The target is a polyketide cyclase from an unclassified Microbacterium, or possibly one domain of it. Its site combines a largely hydrophobic helical surface, an arginine-rich stretch beyond it, and neighbouring loops bearing aromatic side chains.

Target sequence: MSACTRHCRGERAYTRPMRNDYRFVSLWRVLASRGAVWEALERSLVPGPLTWWPFVSVVQAPDRPRPGAHVALDVRSVFRYRLGIDLTIVEVEAPRRLVAESTGDLVGRGSLDVTEDGPGSALTWTWEVETHRPWMRITGPLLRPVFVLAHTLVMRRGERGFRDTVR

The starting design is a helical minibinder of 74 residues: DPARRRLIRAFRRFLRKAARFIERLEDSEDEAEVDRAERAAVRGMLAHLEEMRRNGILTGEQVGLLALPASFHN

Computed backbone of the complex, before any changes:
């Protein structure tokens, strides 16, 4: 789908193609109020493995989420590889929105929006990131669908676990 | 190499189908069905990766970085 990625803008630099960009949107639906959802997420921000999300561990967390605060996560995919994610919170509007910038193995921006969904809530996770792991850059086009599938599986397990936590 | 290209296309097709199937189970109330589908997707992916390793498309190191931990679905 990238018709002219290397030279489309007339900039004089010729560089290797951008092949490690990922955009993910995931939707969780839970039977809990936005306030309850937000409180459960805040309680999860303590160092150690998340009890409801077996692929995710918190390496570092702030006392409370606020602009400028740092969160460090370690995500073990459904496959063997691991990703270290360092986040700087840039926007918090409790109980409905959080935006963070990512550095480290994944560079980019992520957001969480929590909206009313009938008697419960919908959580929309959006990630637009690129990977800086060398082996992922070399094999990116071949293995891109693997990473998409891994993301899907990780997020489905997160939704199931989170639903149980907020029940 | 036509054989190499066929293996890569088959792998990509498998992963697209697996992802779509898992997405269609999003509303499933049958947890066992969802679990079986997820395990099948992982097993199929690993089988394709090993075939690509055997045919020189991926190295053993590359496959090893992707191999599923034994306790994924306990």
């Amino acid at each position: 789908m990238s018709a002219c990625t290397r030279h489309c803008r007339g900039e004089r630099a010729y560089t290797r193609p951008m092949r490690n960009d990922y955009r993910f949107v995931s939707l969780w639906r839970v039977l809990a109020s936005r306030g309850a959802v937000w409180e459960a997420l805040e309680r999860s921000l303590v160092p150690g493995p998340l009890t409801w999300w077996p692929f995710v561990s918190v390496v570092q967390a702030p006392d409370r989420p606020r602009p400028g605060a740092h969160v460090a996560l370690d995500v073990r995919s459904v496959f063997r590889y691991r990703l270290g994610i360092d986040l700087t919170i840039v926007e918090v509007e409790a109980p409905r929105r959080l935006v963070a910038e990512s550095t480290g193995d994944l560079v980019g921006r992520g957001s969480l929006d929590v909206t009313e969904d009938g008697p419960g809530s919908a959580l929309t996770w959006t990630w637009e990131v690129e990977t800086h792991r060398p082996w992922m850059r070399i094999t990116g086009p071949l293995l891109r669908p693997v990473f998409v599938l891994a993301h899907t599986l990780v997020m489905r397990r997160g939704e199931r676990g989170f639903r149980d936590t907020v029940r | 190499d036509p054989a190499r290209r066929r293996l890569i296309r088959a792998f990509r097709r498998f992963l697209r189908k697996a992802a779509r199937f898992i997405e269609r189970l999003e509303d499933s109330e049958d947890e066992a069905e969802v679990d079986r589908a997820e395990r099948a997707a992982v097993r199929g992916m690993l089988a394709h990766l090993e075939e690509m390793r055997r045919n020189g498309i991926l190295t053993g190191e590359q496959v090893g970085l992707l191999a599923l931990p034994a306790s994924f679905h306990n």

All structures and binding outcomes described here are computed rather than measured.

In the starting model, I8, F11 and L15 of the binder's first helix cover target L142, P145 and V146, while binder I22 and L25 meet target R156. On the second helix, D35 and E38 form salt bridges with target arginines, and on the third, L66 rests against target W135, L143 and F147. Each step alters the incumbent, the best design so far, and is compared with it. Replacements always refer to the binder.

Step 1 combines E38Q and L66R and is predicted to diminish binding. Binder E38 lies against target L153 and pairs with R156 and R160, salt bridges that neutral glutamine cannot form. L66R meanwhile brings a charge to a hydrophobic patch. The variant cannot be placed reliably on the target, and either replacement could be responsible.

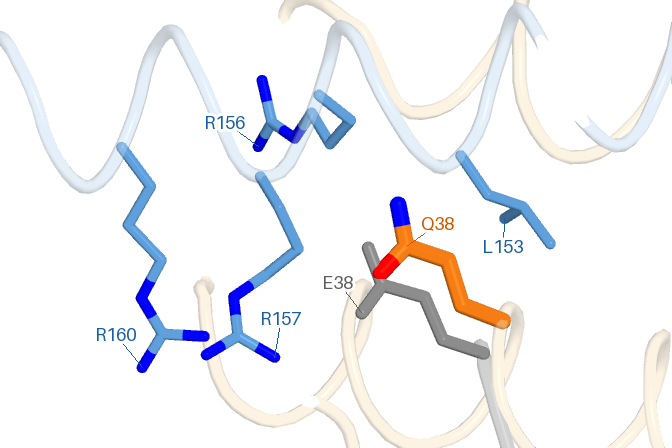
E38Q, with the old side chain in gray, the new one in orange, and target L153, R156, R157 and R160 in blue. In every panel, a dashed line is a polar contact in that particular model; the discussion ignores those that don't recur across predictions.

Step 2, L15Y with L66K, leaves predicted binding about the same. The tyrosine keeps target P145 and trades V146 for V148 and L149, whereas the lysine finds no lasting partner. The binder shifts, losing the bridge from E38 to target R160 but gaining contacts through its V42, L49 and Q62. These gains may offset the losses, and neither replacement is kept.

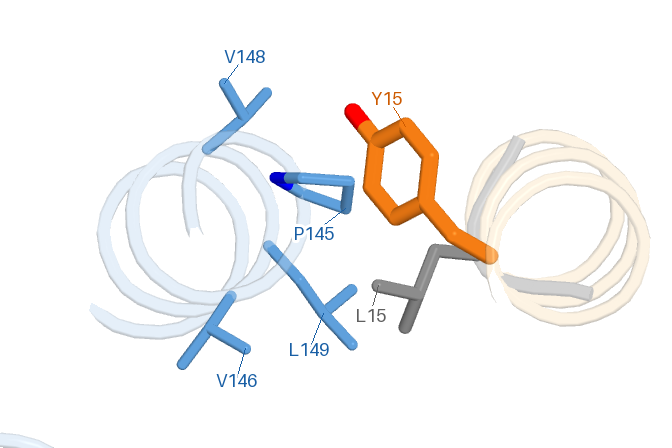
L15Y beside target P145, V146, V148 and L149.

In step 3, R12F and P69K together are predicted to diminish binding. Binder R12 only grazes target P141, L142 and P145, and P69 has no consistent partner. The variant has no dependable placement, and such sparse original contacts do not explain why.

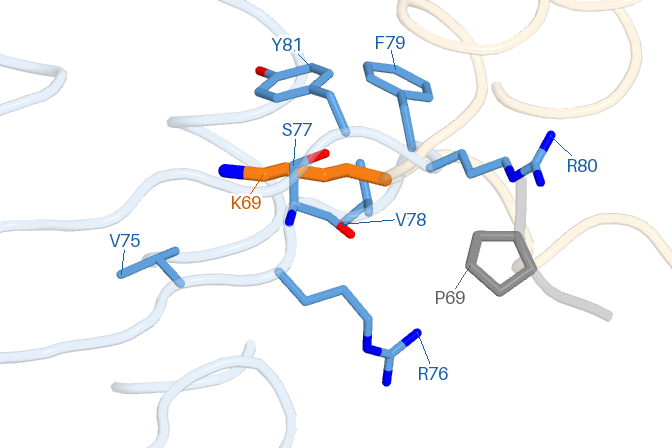
P69K overlaid on the earlier pose, near the target segment from V75 to Y81.

Step 4 pairs R12L with L58H, and predicted binding again diminishes. Both original residues lie at the edge of target L142, and the model no longer settles on a credible complex. Losing a charge at position 12 or adding polarity at 58 might be the cause.

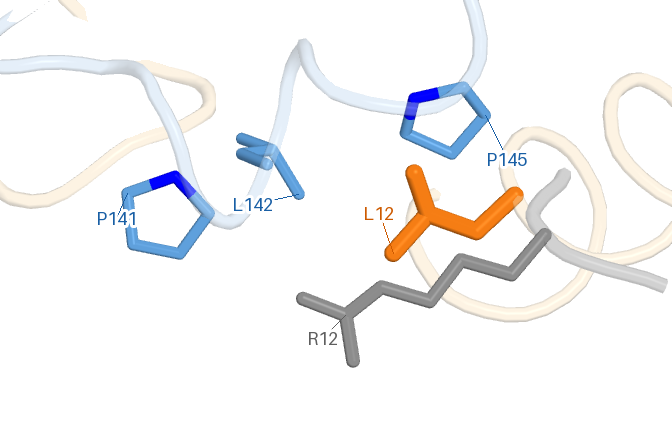
R12L with target P141, L142 and P145.

M52D, alone in step 5, is predicted to diminish binding. This second-helix methionine only brushes target L142, yet the aspartate leaves the binder's placement uncertain. A short, charged side chain plausibly suits neither the nearby leucine nor the binder's own helical packing.

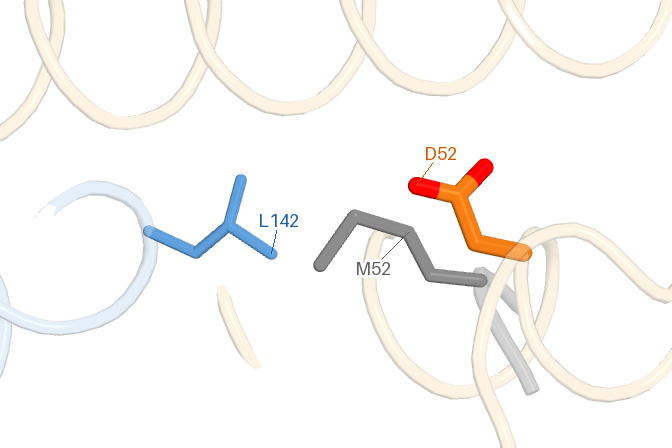
M52D near target L142.

Step 6 introduces L58V, with essentially no effect on predicted binding. Like leucine, valine in this loop makes only glancing contact with target L142. The binder moves so that its Q62, L66 and A67 meet target T139, F79 and R80, respectively, while L66 leaves target L143. A smaller aliphatic residue seems tolerated, but is not adopted.

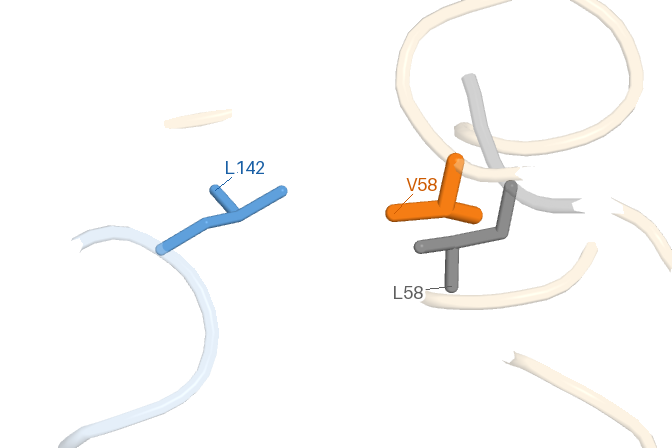
L58V near target L142.

The charge reversal E38K in step 7 is predicted to diminish binding. Lysine puts a positive charge where glutamate pairs with target R156 and R160, and no convincing arrangement emerges. Together with step 1, this suggests that the arginine-rich stretch needs an acidic partner at binder position 38.

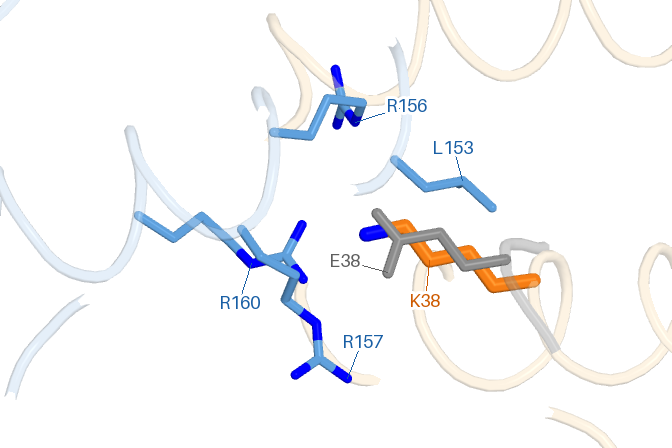
E38K overlaid on the earlier pose, with target L153, R156, R157 and R160.

Step 8 makes P69K by itself, and modelled binding diminishes. The proline has no persistent target contact to lose, yet the complex becomes uncertain. Its ring restricts the backbone and may help shape the binder's terminal loop. This replacement could account for step 3 without any contribution from R12F.

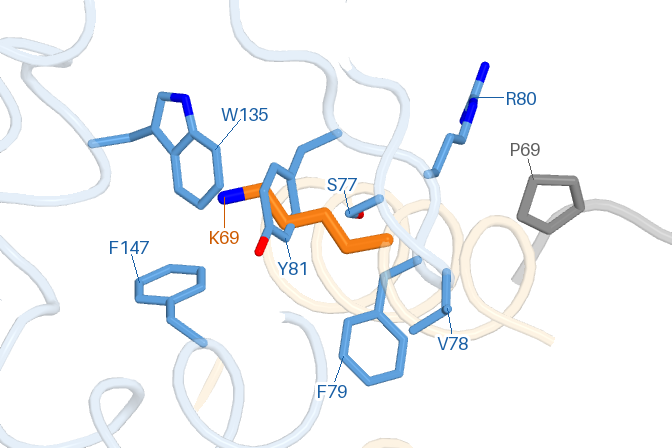
P69K overlaid on the earlier pose, with target S77 to Y81, W135 and F147.

With L66I and A67G in step 9, predicted binding holds about level. Isoleucine keeps target L143 and exchanges W135 and F147 for F79 and V146. Where A67 merely skims target F79, both new residues form backbone hydrogen bonds with target R80 as the binder shifts. These contacts bring no net advantage, so the starting design remains the incumbent.

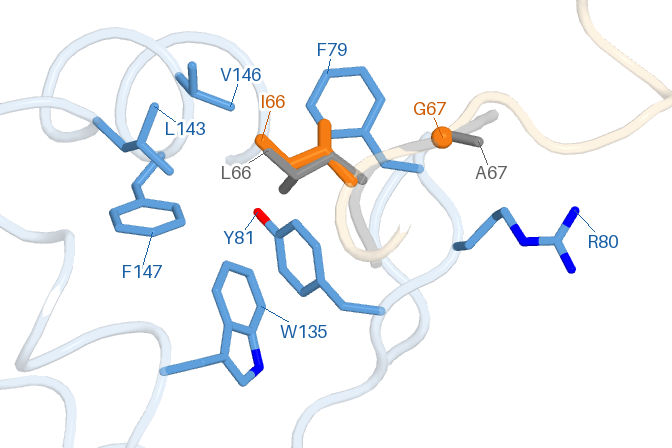
L66I and A67G among target F79, R80, Y81, W135, L143, V146 and F147.

Step 10, F72M, makes no appreciable difference to predicted binding. Phenylalanine lightly touches target F55 and R157, and methionine is similarly peripheral beside F55 and V78. Although binder L68 gains contact with target F79, the two hydrophobic side chains appear interchangeable here, and F72 stays.

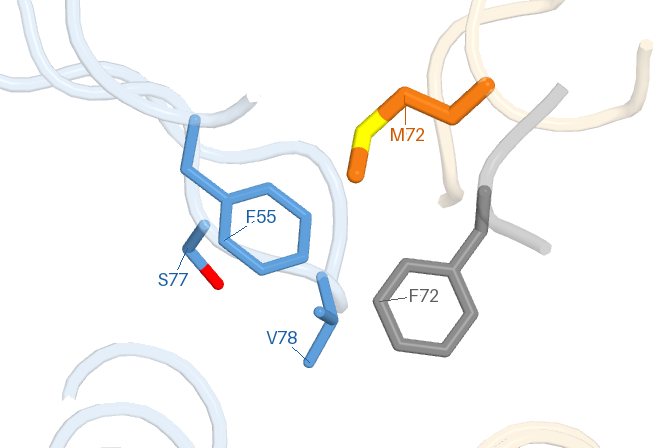
F72M with target F55, S77 and V78.

E26A, in step 11, is predicted to boost binding. The glutamate, in the loop after the first helix, scarcely reaches target R156. With alanine the binder repositions, the backbone at 26 hydrogen-bonds to target R163, and binder D27 forms a salt bridge with the same arginine. Binder L58 and Q62 also meet target L143 and T139, but they do so in step 9 too, which makes the R163 contacts the likelier explanation. An acid near arginines evidently need not help unless it is positioned to pair with them. E26A is carried forward.

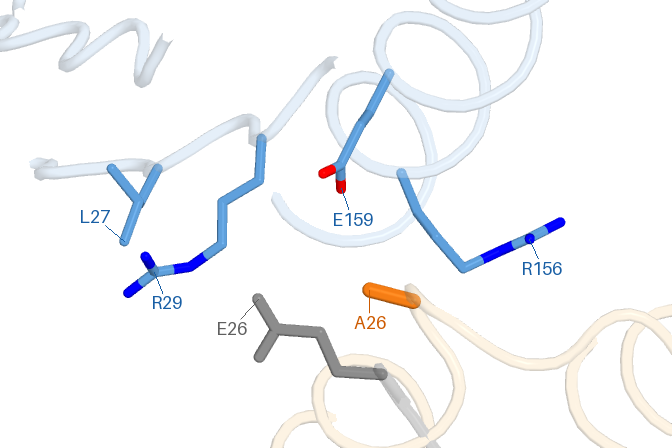
E26A with target L27, R29, R156 and E159.

Step 12 adds V42A to the new incumbent and is predicted to diminish binding. Valine has only marginal contact with target F79 and L153, whereas alanine sits against V78 and F79. The accompanying shift, however, separates binder I8, R12 and D27 from target L142, P141 and R163, respectively. A closer local fit seems to come at the expense of both ends of the first helix.

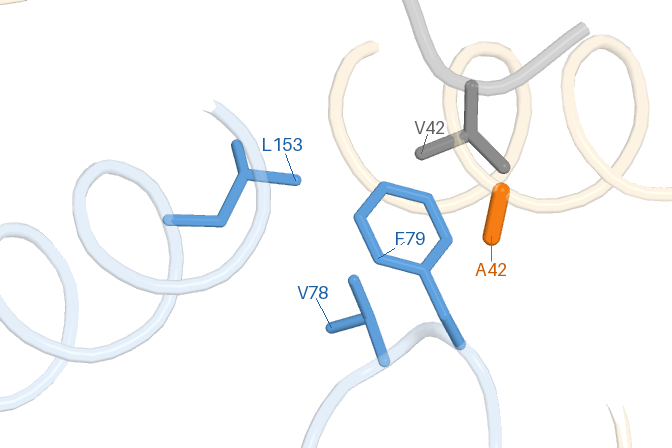
V42A with target V78, F79 and L153.

In step 13, A19V and L65V are jointly predicted to boost binding. Binder A19 hardly reaches target L149 and T152, while the larger valine packs against both. Position 65 retains its contact with target W135. Elsewhere, binder E23 and A26 settle against target R156, and binder M45 against target L149. Better filling at position 19 is a plausible reason, though neither replacement is tested alone. Both enter the incumbent.

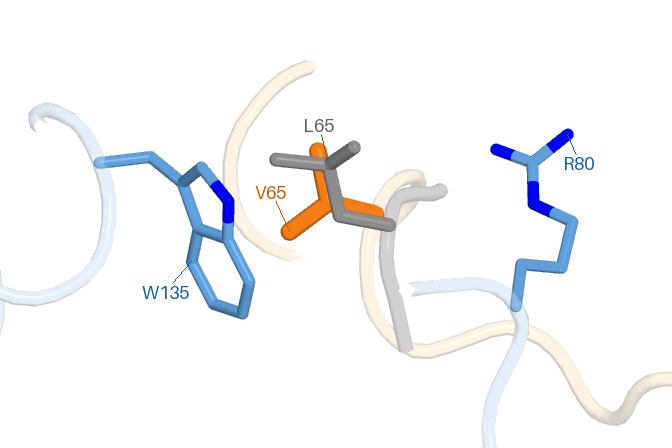
L65V beside target R80 and W135.

Step 14, M45W with H73D, is predicted to diminish binding sharply. Binder M45 fits among target F79, V146 and L149, while H73 has no regular partner. The variant yields no trustworthy complex. A rigid indole may crowd the space that flexible methionine fills, although the new charge at 73 could also contribute.

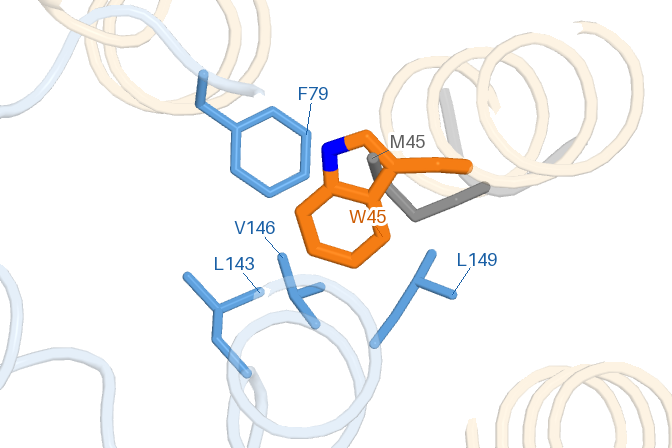
M45W overlaid on the earlier pose, with target F79, L143, V146 and L149.

F21E, in step 15, is predicted to boost binding greatly. Neither residue at this first-helix position engages the target consistently, and the contact gained lies elsewhere, between binder L68 and target V78. The contacts do not explain so large an effect. Glutamate might suit an exposed position better, or stabilize the helix by pairing with nearby basic residues of the binder. The replacement is retained.

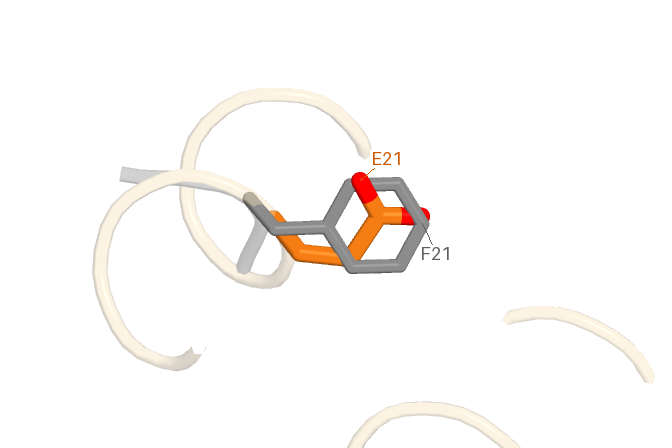
F21E, with no target residue close enough to be drawn.

Step 16 brings R12A and L58F, and predicted binding diminishes markedly. In the incumbent, R12 hydrogen-bonds to the backbone of target P141 and L58 rests on target L142. Alanine loses that bond, and phenylalanine only grazes target W135 and L143. As the binder moves, its V19 leaves target T152 and its I22 leaves target L153 and R156. New contacts elsewhere apparently fail to compensate, and the loss cannot be assigned to one replacement.

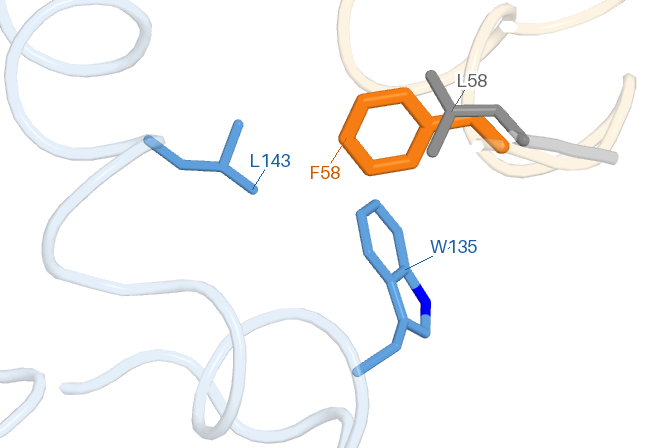
L58F with target W135 and L143, the old binder overlaid on the new pose.

The single replacement P69A in step 17 is predicted to diminish binding substantially. By now the proline lies against target V78 and F79, whereas alanine meets F147 in a shifted complex. Binder A67 and L68 lose their packing against target R80 and V78, and binder I8 leaves target L142. As with lysine in step 8, the result suggests that proline holds this loop in a useful shape.

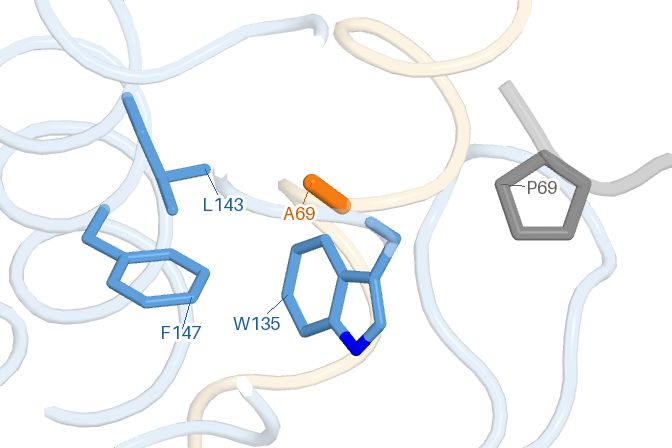
P69A with target W135, L143 and F147, the old binder overlaid on the new pose.

In step 18, L15F and D27T strongly diminish predicted binding. Phenylalanine keeps leucine's contacts with target P145 and V146 and adds L149. Threonine removes a like-charge encounter with target E159, but also the salt bridge to R163. The binder shifts, and its V19 and E23 lose packing against target T152, with E23 also coming off target R156. Extra bulk, the missing bridge or both may be responsible, and the incumbent stands.

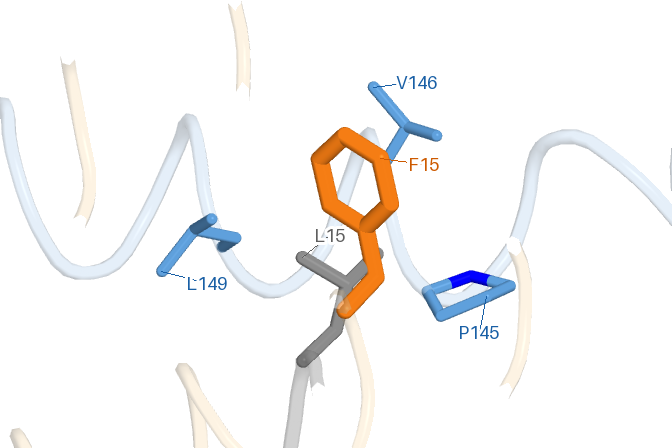
L15F beside target P145, V146 and L149.

The best design overall comes from step 15, carries A19V, F21E, E26A and L65V, and is predicted to bind far better than the start: DPARRRLIRAFRRFLRKAVREIERLADSEDEAEVDRAERAAVRGMLAHLEEMRRNGILTGEQVGVLALPASFHN

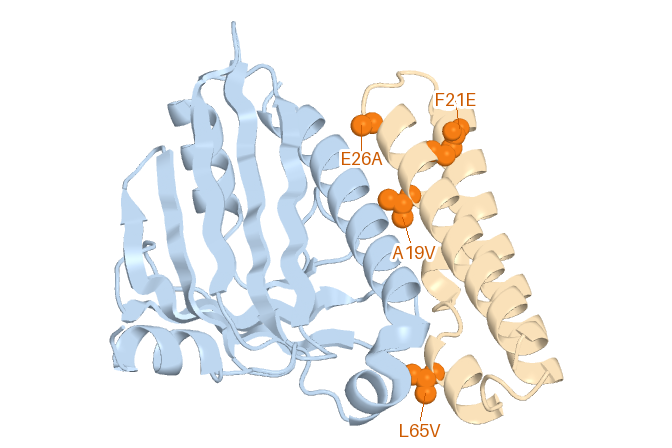
The final complex, with the target in pale blue, the binder in pale orange, and side chains that differ from the start as orange spheres.

For this target, the predictions favor a binder that covers the helical surface from L142 to L153 with well-fitted hydrophobic side chains, here binder I8, F11, L15, V19, I22, M45 and L58, while binder R12 bonds to the backbone of target P141. The arginine-rich stretch calls for well-placed acids: binder E23 pairs with target R156, binder D35 and E38 with target R157, and binder D27 with target R163. Alanine is preferred to glutamate at binder position 26, and glutamate to phenylalanine at 21, outside the direct interface. Target W135 and the loop from V78 to Y81 are best met by nonpolar residues, binder V65, L66, L68 and especially P69, supported by a backbone hydrogen bond from A67 to target R80.

The predictions disfavor lysine at binder position 38, aspartate at 52, alanine at 42, and either alanine or lysine in place of P69. Aromatic residues at 45 or 58, phenylalanine at 15, and the loss of R12 or D27 also warrant caution, although each is seen only alongside another replacement.